Student: The target is the S1 motif domain of polyribonucleotide nucleotidyltransferase from Bacillus cereus: GEIYEGKVKRVEKFGAFVELFSGKDGLVHISELALERVGKVEDVVKIGDVITVKVIEIDKQGRVNLSRK

The starting design is an 89-residue minibinder: SNRMKIIELAKELLRKVEEGRENKEVLDEVLNVYKEIIKEVRKAGYEEFDYGITAEDLYEVAKKSNQYYNDVLDFLKIFAKKIIKKLEQ

Co-folded model of the target and the binder:
């Protein structure tokens, strides 16, 4: 549930990778980019954007699952 | 039932993703399970899980580097977990 401002570093068809702080990235899954259905990730975010995200989950490898909802 | 089949496939995908963390040779098997899940979700009308992302799309990203490979596995893990969570409730 923690909230961060993160910088979008990569955009893929399946989501956006967001840098939270040095050495720590997370994925915003395409289903988590907006309340409504998103057709293309690049329509709602661009590399370099600073967006507000919430931590949903951190897995055993330290991978962070994020939501922009 | 179609619902139970999709849940079983999603659980299989989770297992194959973890195997793929240790062995890149299983990528084709991982993506075949993904393809079967997409086929079944379309058939059952669960379009909320079909984002228009093909197995070929994922394969081409995964081949770019070790980082991209693991990024694809992360997507597939989250994809499978969302299915299991939604359909098992």

Where do they meet?

Tutor: The binder's helix 4 lies across target strands bearing Arg10, Phe17, Leu27, His29, Asp59, Arg63 and Asn65. Helix 3 and a binder loop meet the target's loop residues Lys13 and Phe14. All structures and outcomes here come from computation, not measurement. Each design is compared with the parent sequence, meaning the best one so far.

Student: What does Arg21Glu do, in a binder loop?

Tutor: Predicted affinity is essentially unchanged. Arg21 sits near the target's similarly positive Arg63. Glutamate removes that pairing but finds no lasting partner, while binder Asp74 loses its salt bridge to Arg63. The effects may offset each other, and the parent sequence stays.

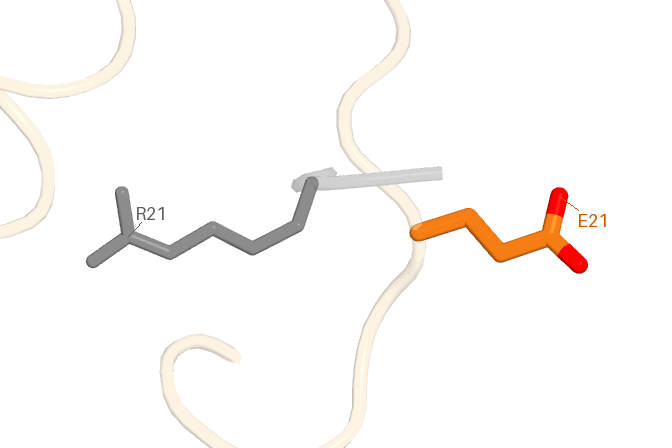
Arg21Glu, with the old side chain gray and the new one orange; target residues, blue in close-ups, are too distant to appear here. Here and below, any dashes link polar atoms that lie close in one sampled model; the text goes by what most predictions agree on, which may be fewer bonds.

Student: And Tyr68His, in helix 4?

Tutor: It is predicted to bind about as well, and is not kept. Tyrosine rests against target Arg10, whereas the smaller histidine only grazes Arg10 and Glu12. Close packing there seems to contribute little.

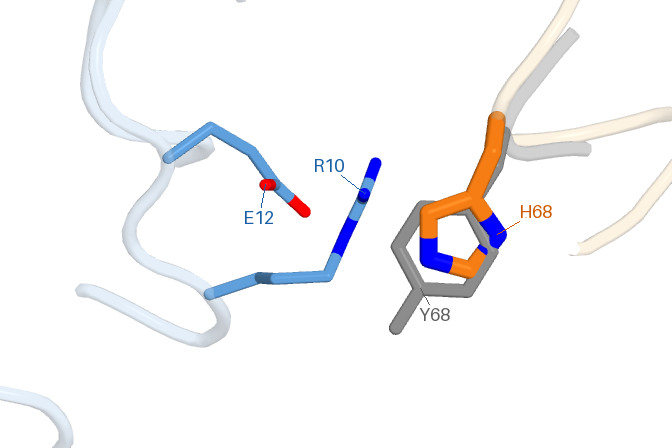
Tyr68His beside target Arg10 and Glu12.

Student: What about Arg21Glu + Glu47Pro, both in loops?

Tutor: Predicted affinity holds level, so neither is adopted. Glu21 again lacks a partner. Glu47 only skims target Arg37, and with proline the backbone hydrogen-bonds to it, but the pair brings no net benefit.

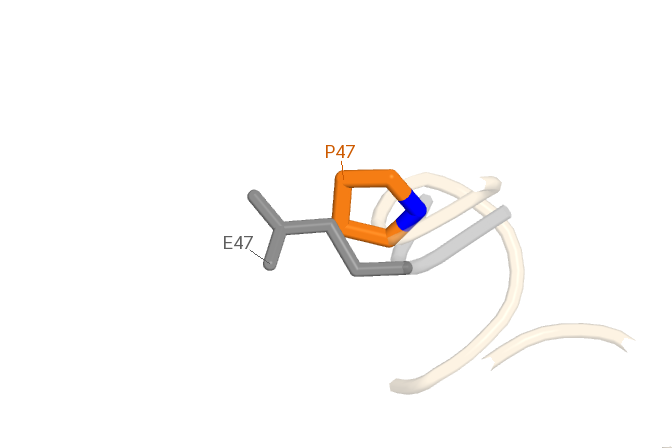
Glu47Pro, with no target residue near enough to draw.

Student: How does Asp74Phe in helix 4 fare?

Tutor: Predicted affinity increases greatly, and this becomes the parent sequence. Aspartate makes a salt bridge with target Arg63 but lies near the negative Asp59. Phenylalanine instead settles against the target's Leu27, Arg63, Val64 and Asn65, and binder Arg21 now touches target Gln61. Covering this patch with a broad nonpolar ring, while removing the repulsion, probably outweighs the lost salt bridge.

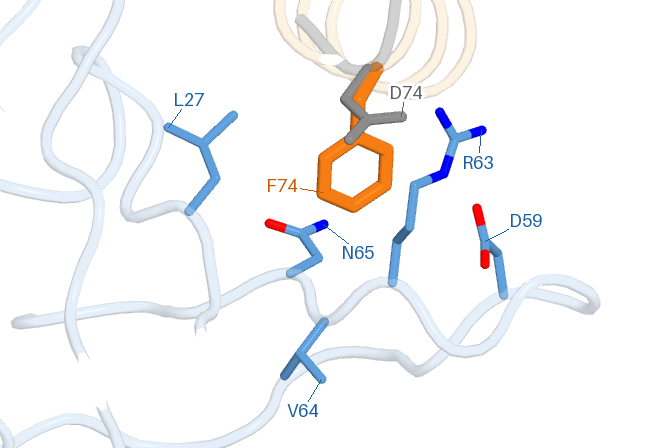
Asp74Phe among target Leu27, Asp59, Arg63, Val64 and Asn65.

Student: What happens with Ile53Trp, in the loop before helix 3?

Tutor: The design is predicted to bind far worse and is dropped. Isoleucine fits against target Lys13 and Phe14. With tryptophan, the binder cannot be placed reliably, so there are no new contacts to interpret. Excess bulk is a plausible guess.

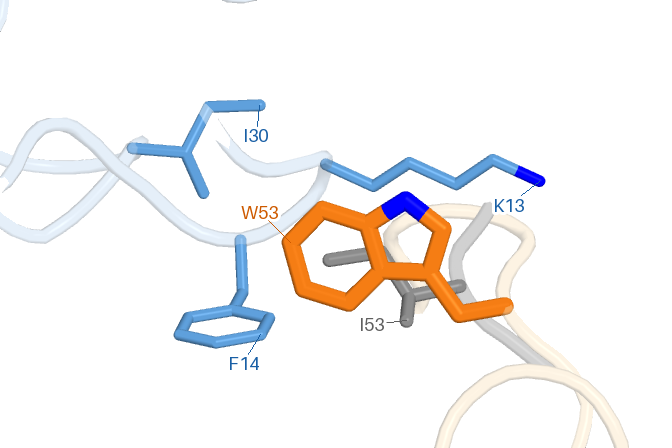
Ile53Trp with target Lys13, Phe14 and Ile30.

Student: And Asp57Ser, in helix 3?

Tutor: Predicted affinity decreases, so Asp57 stays. It lies against target Lys13 and forms a salt bridge with it, while the short, neutral serine hardly reaches the lysine. Binder Val61 also loses contact with target Phe14. The missing charge pair is the likely cost.

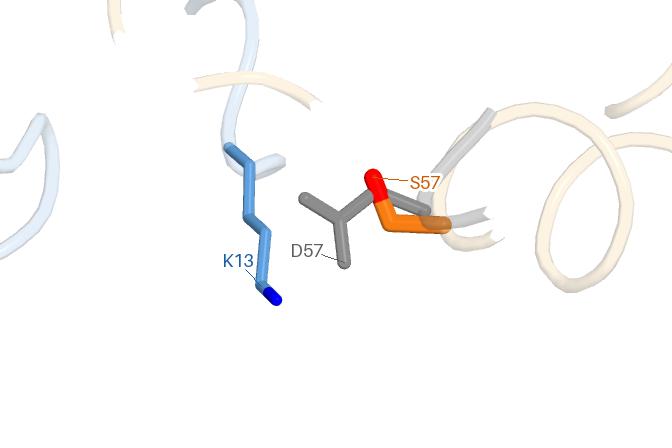
Asp57Ser beside target Lys13.

Student: What does Arg21Tyr do?

Tutor: It leaves predicted affinity about where it was. Arginine touches target Gln61 and sits near Arg63; tyrosine leans on Arg63 without charge repulsion. That looks like an even trade, and the parent sequence stands.

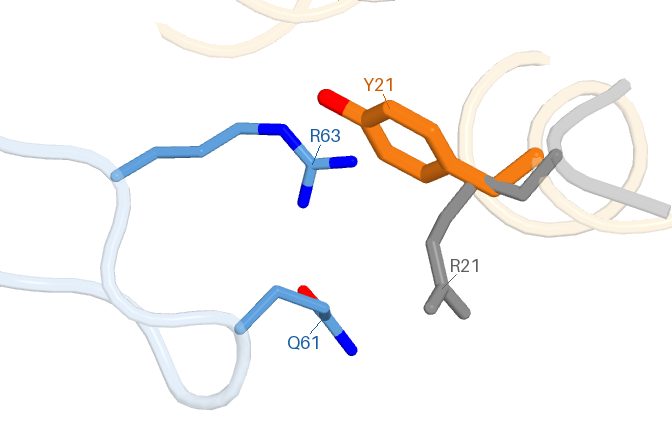
Arg21Tyr with target Gln61 and Arg63.

Student: How about Lys82His, toward the end of helix 4?

Tutor: That design is predicted to bind worse. Lysine contacts the target's His29, hydrogen-bonds to Ser31 and forms a salt bridge with Glu32. Histidine, shorter and mostly neutral, merely brushes Ser31. Reach and positive charge both appear useful, and Lys82 is retained.

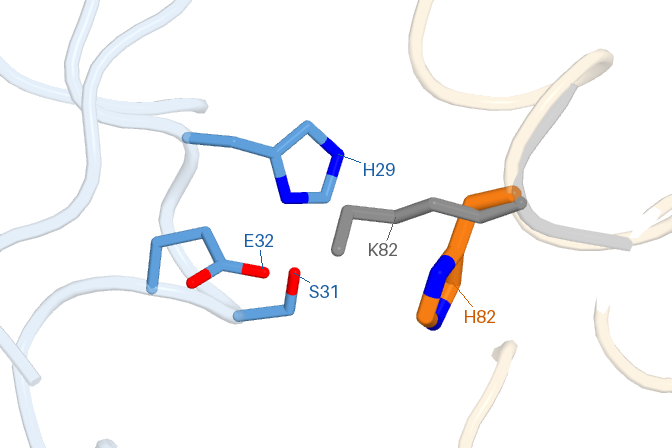
Lys82His near target His29, Ser31 and Glu32.

Student: What comes of Arg21Glu + Ile53Val?

Tutor: Predicted affinity increases, and both enter the parent sequence. Glu21 now hydrogen-bonds to target Gln61 and forms a salt bridge with Arg63, turning repulsion into attraction. Binder Asn70 gains a hydrogen bond to Arg63 too. Val53 keeps isoleucine's contacts with target Lys13 and Phe14. The new polar contacts are a tempting explanation, but neither replacement appears alone alongside Phe74, so the credit cannot be assigned.

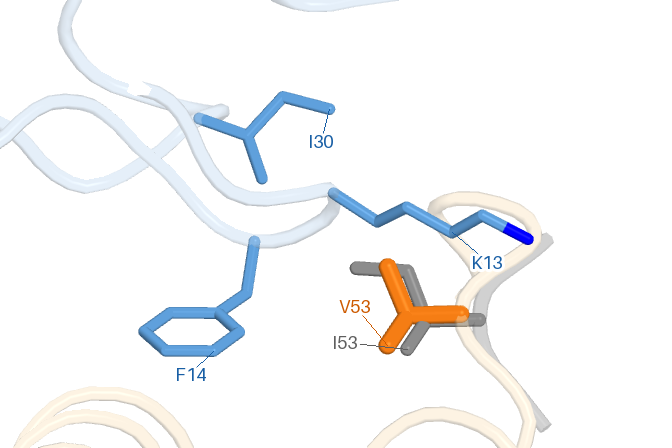
Ile53Val with target Lys13, Phe14 and Ile30.

Student: And Phe74Ser?

Tutor: Predicted affinity decreases sharply, so Phe74 remains. Serine scarcely reaches target Leu27 and Arg63 and gives up Val64 and Asn65. Binder Glu21 also loses its bonds to target Gln61 and Arg63, and binder Asn70 its backbone hydrogen bond to Arg63. The ring may both cover the patch and position that arginine for its other partners.

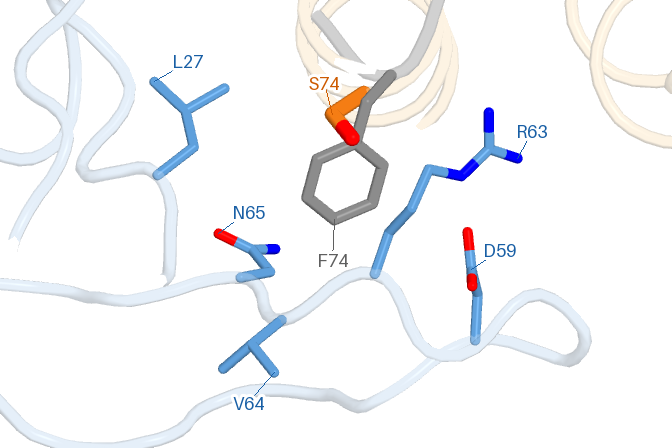
Phe74Ser among target Leu27, Asp59, Arg63, Val64 and Asn65.

Student: What does Tyr68His do in this parent sequence?

Tutor: Again there is no appreciable change in predicted affinity. Histidine trades tyrosine's packing against target Arg10 for glancing contact with Arg10 and Glu12. Either ring seems acceptable, and tyrosine stays.

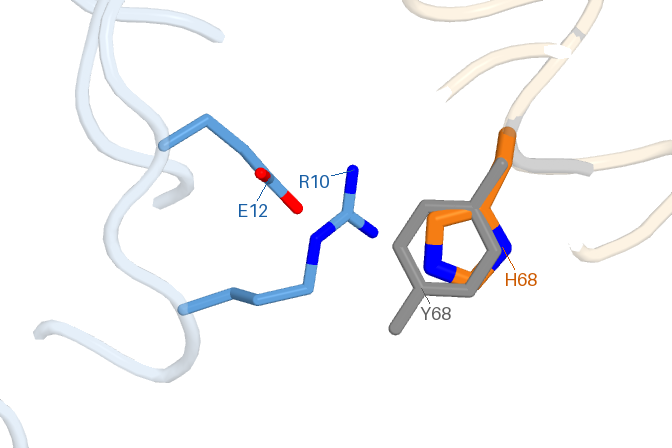
Tyr68His near target Arg10 and Glu12.

Student: How does Phe74Leu compare?

Tutor: It is predicted to bind worse and is set aside. Leucine preserves contact with target Leu27 and Arg63 but misses Val64 and Asn65, and the binder's Glu21 and Asn70 lose polar bonds to the target. Being nonpolar apparently does only part of the job without the ring's breadth.

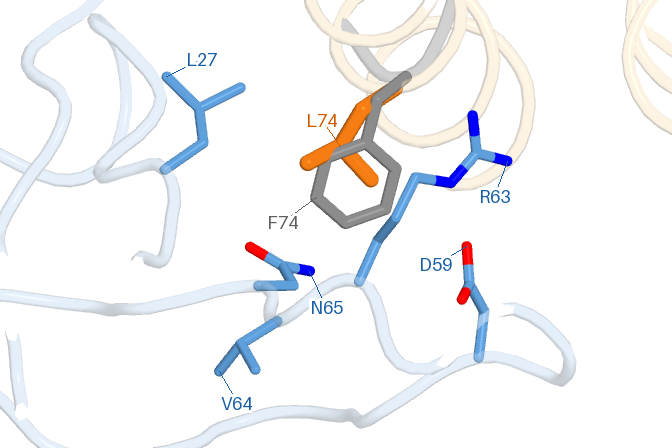
Phe74Leu with target Leu27, Asp59, Arg63, Val64 and Asn65.

Student: What about Glu21Thr + Phe74Asp?

Tutor: There is a large decrease in predicted affinity, and neither is kept. Thr21 only skims target Arg63, without glutamate's salt bridge or its hydrogen bond to Gln61. Asp74 still touches Arg63 but abandons the ring's other contacts and returns a negative charge beside target Asp59. The earlier designs make position 74 the main suspect, though threonine's share is unknown.

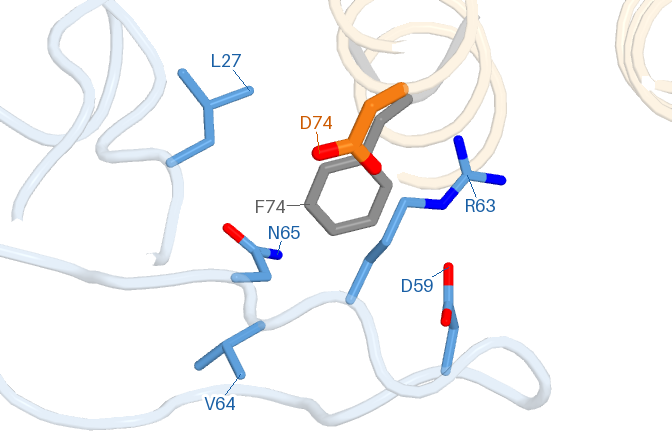
Phe74Asp among target Leu27, Asp59, Arg63, Val64 and Asn65.

Student: And Phe74Val?

Tutor: This one is predicted to bind far worse, leaving the parent sequence unchanged. Like leucine, valine meets target Leu27 and Arg63 but not Val64 or Asn65, and bonds from binder Glu21 and Asn70 disappear. The contacts do not clearly explain why it costs more than leucine; its shorter reach and lower helix propensity might.

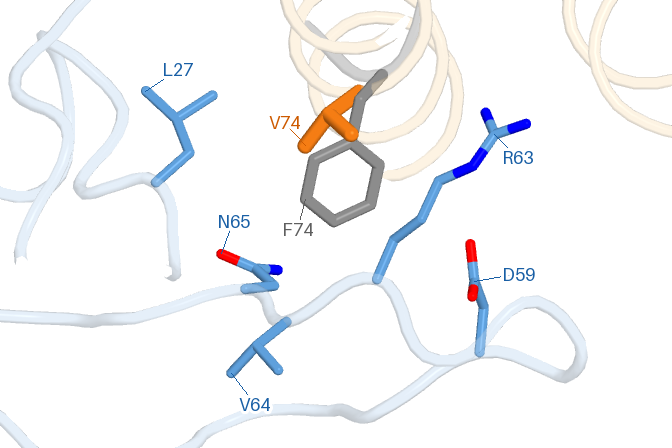
Phe74Val with target Leu27, Asp59, Arg63, Val64 and Asn65.

Student: What is the effect of Tyr68Pro?

Tutor: Predicted affinity decreases, and proline is not adopted. Contact with target Arg10 vanishes, binder Val72 parts from target Phe14, and binder Glu21 loses its polar bonds. Since histidine is tolerated with little contact, proline may be doing its damage by distorting helix 4.

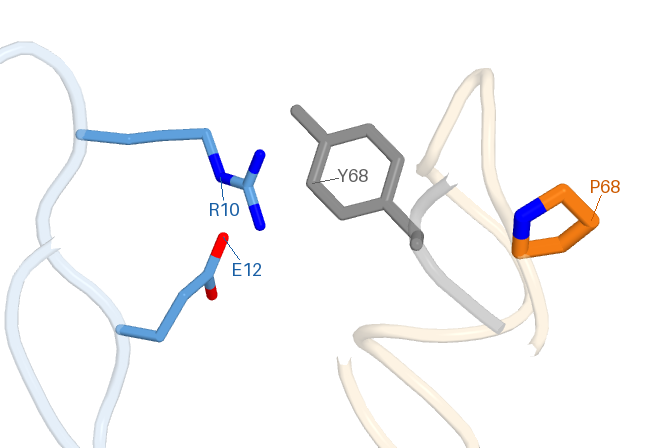
Tyr68Pro beside target Arg10 and Glu12.

Student: How does Val53Trp + Asn70Asp turn out?

Tutor: Predicted affinity decreases steeply, so both are discarded. Trp53 keeps valine's contacts with target Lys13 and Phe14 and adds Ile30, but binder Asp57 no longer packs against Lys13. In helix 4, Asp70 retains only the backbone hydrogen bond among asparagine's contacts with target Arg63, and binder Glu21 loses its bonds. Tryptophan's earlier result suggests crowding, although either replacement could contribute here. Touching more target residues need not mean a better fit.

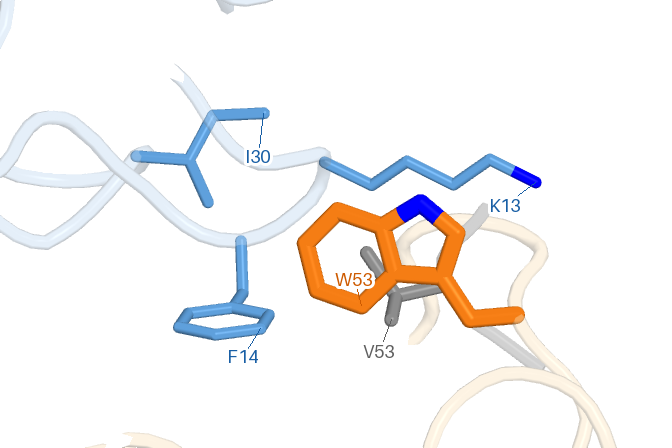
Val53Trp with target Lys13, Phe14 and Ile30.

Student: And Ile78Ser + Lys82Tyr, both in helix 4?

Tutor: The pair is predicted to bind much worse and is not carried forward. Ile78 lies against target His29 and Asn65, whereas serine offers just a hydrogen bond to Asn65. Tyr82 holds none of lysine's contacts with target His29, Ser31 and Glu32. Binder Tyr51 also leaves His29. Uncovering that histidine and losing the salt bridge probably both matter, but the two replacements cannot be separated.

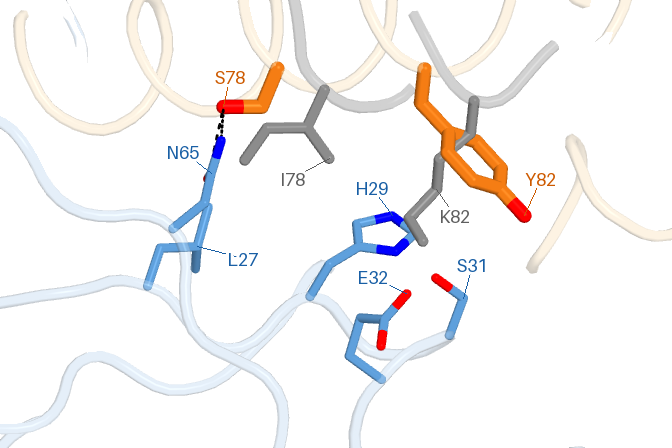
Ile78Ser + Lys82Tyr near target Leu27, His29, Ser31, Glu32 and Asn65.

Student: What does Val72Asn do, in the same helix?

Tutor: Predicted affinity decreases, so Val72 stays. Valine sits against target Phe14, which asparagine hardly touches. Binder Val61 loses Phe14 as well, and binder Lys82 no longer packs against target Glu32. A polar amide seems a poorer neighbor for that aromatic ring.

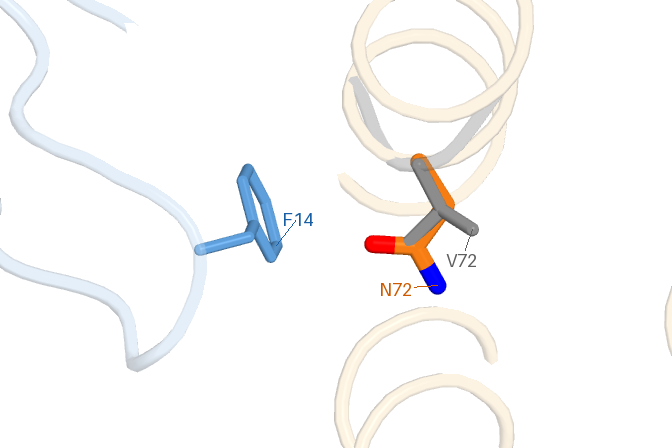
Val72Asn beside target Phe14.

Student: How about Phe75His, also in helix 4?

Tutor: It is predicted to bind better and becomes the parent sequence. Histidine preserves phenylalanine's packing against target Phe14 and His29 and adds a hydrogen bond to His29. A ring that can also make a polar bond plausibly suits this spot. The gain comes even though binder Glu21 loses its bonds to target Gln61 and Arg63, binder Val61 leaves Phe14, and binder Lys82 ends up near the positive target Lys69.

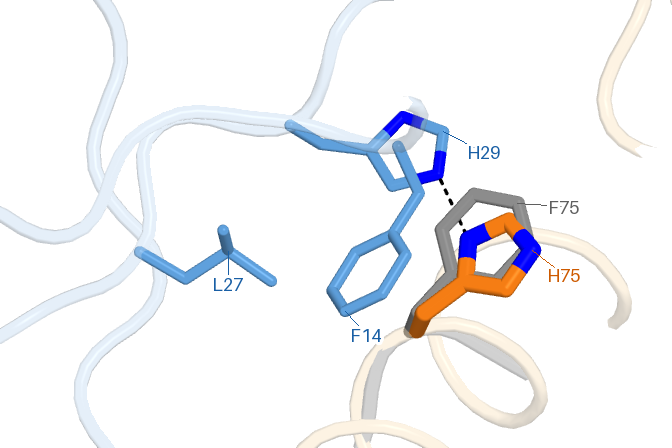
Phe75His with target Phe14, Leu27 and His29.

Student: Which design is best overall?

Tutor: The one carrying Arg21Glu + Ile53Val + Asp74Phe + Phe75His: SNRMKIIELAKELLRKVEEGEENKEVLDEVLNVYKEIIKEVRKAGYEEFDYGVTAEDLYEVAKKSNQYYNDVLFHLKIFAKKIIKKLEQ

It is predicted to bind far better than the starting design, and its interface is modelled with confidence.

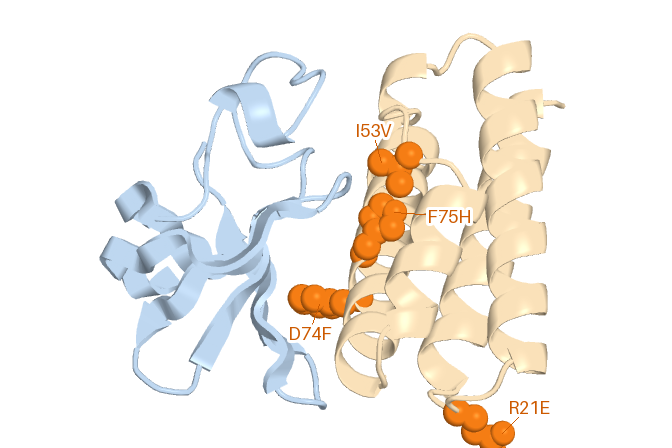
The final complex, with the target pale blue, the binder pale orange and side chains that differ from the start as orange spheres.

Student: So what does this target want from a binder?

Tutor: The predictions most clearly favor phenylalanine at binder position 74, spread over target Leu27, Arg63, Val64 and Asn65. At 75 they favor histidine, which both packs and hydrogen-bonds at target His29. Around target Phe14 they prefer modest nonpolar side chains, such as the binder's Val53 and Val72.

They also favor complementary charges around that core: binder Asp57 for target Lys13, and binder Lys82 for target Glu32. The case for binder Ile78 is less certain because it changes only in a pair. Binder position 21 appears more forgiving, and 68 accepts tyrosine or histidine.

The predictions argue against smaller or acidic side chains at binder position 74, tryptophan at 53, proline at 68, a polar amide at 72, and giving up the salt bridges at 57 and 82.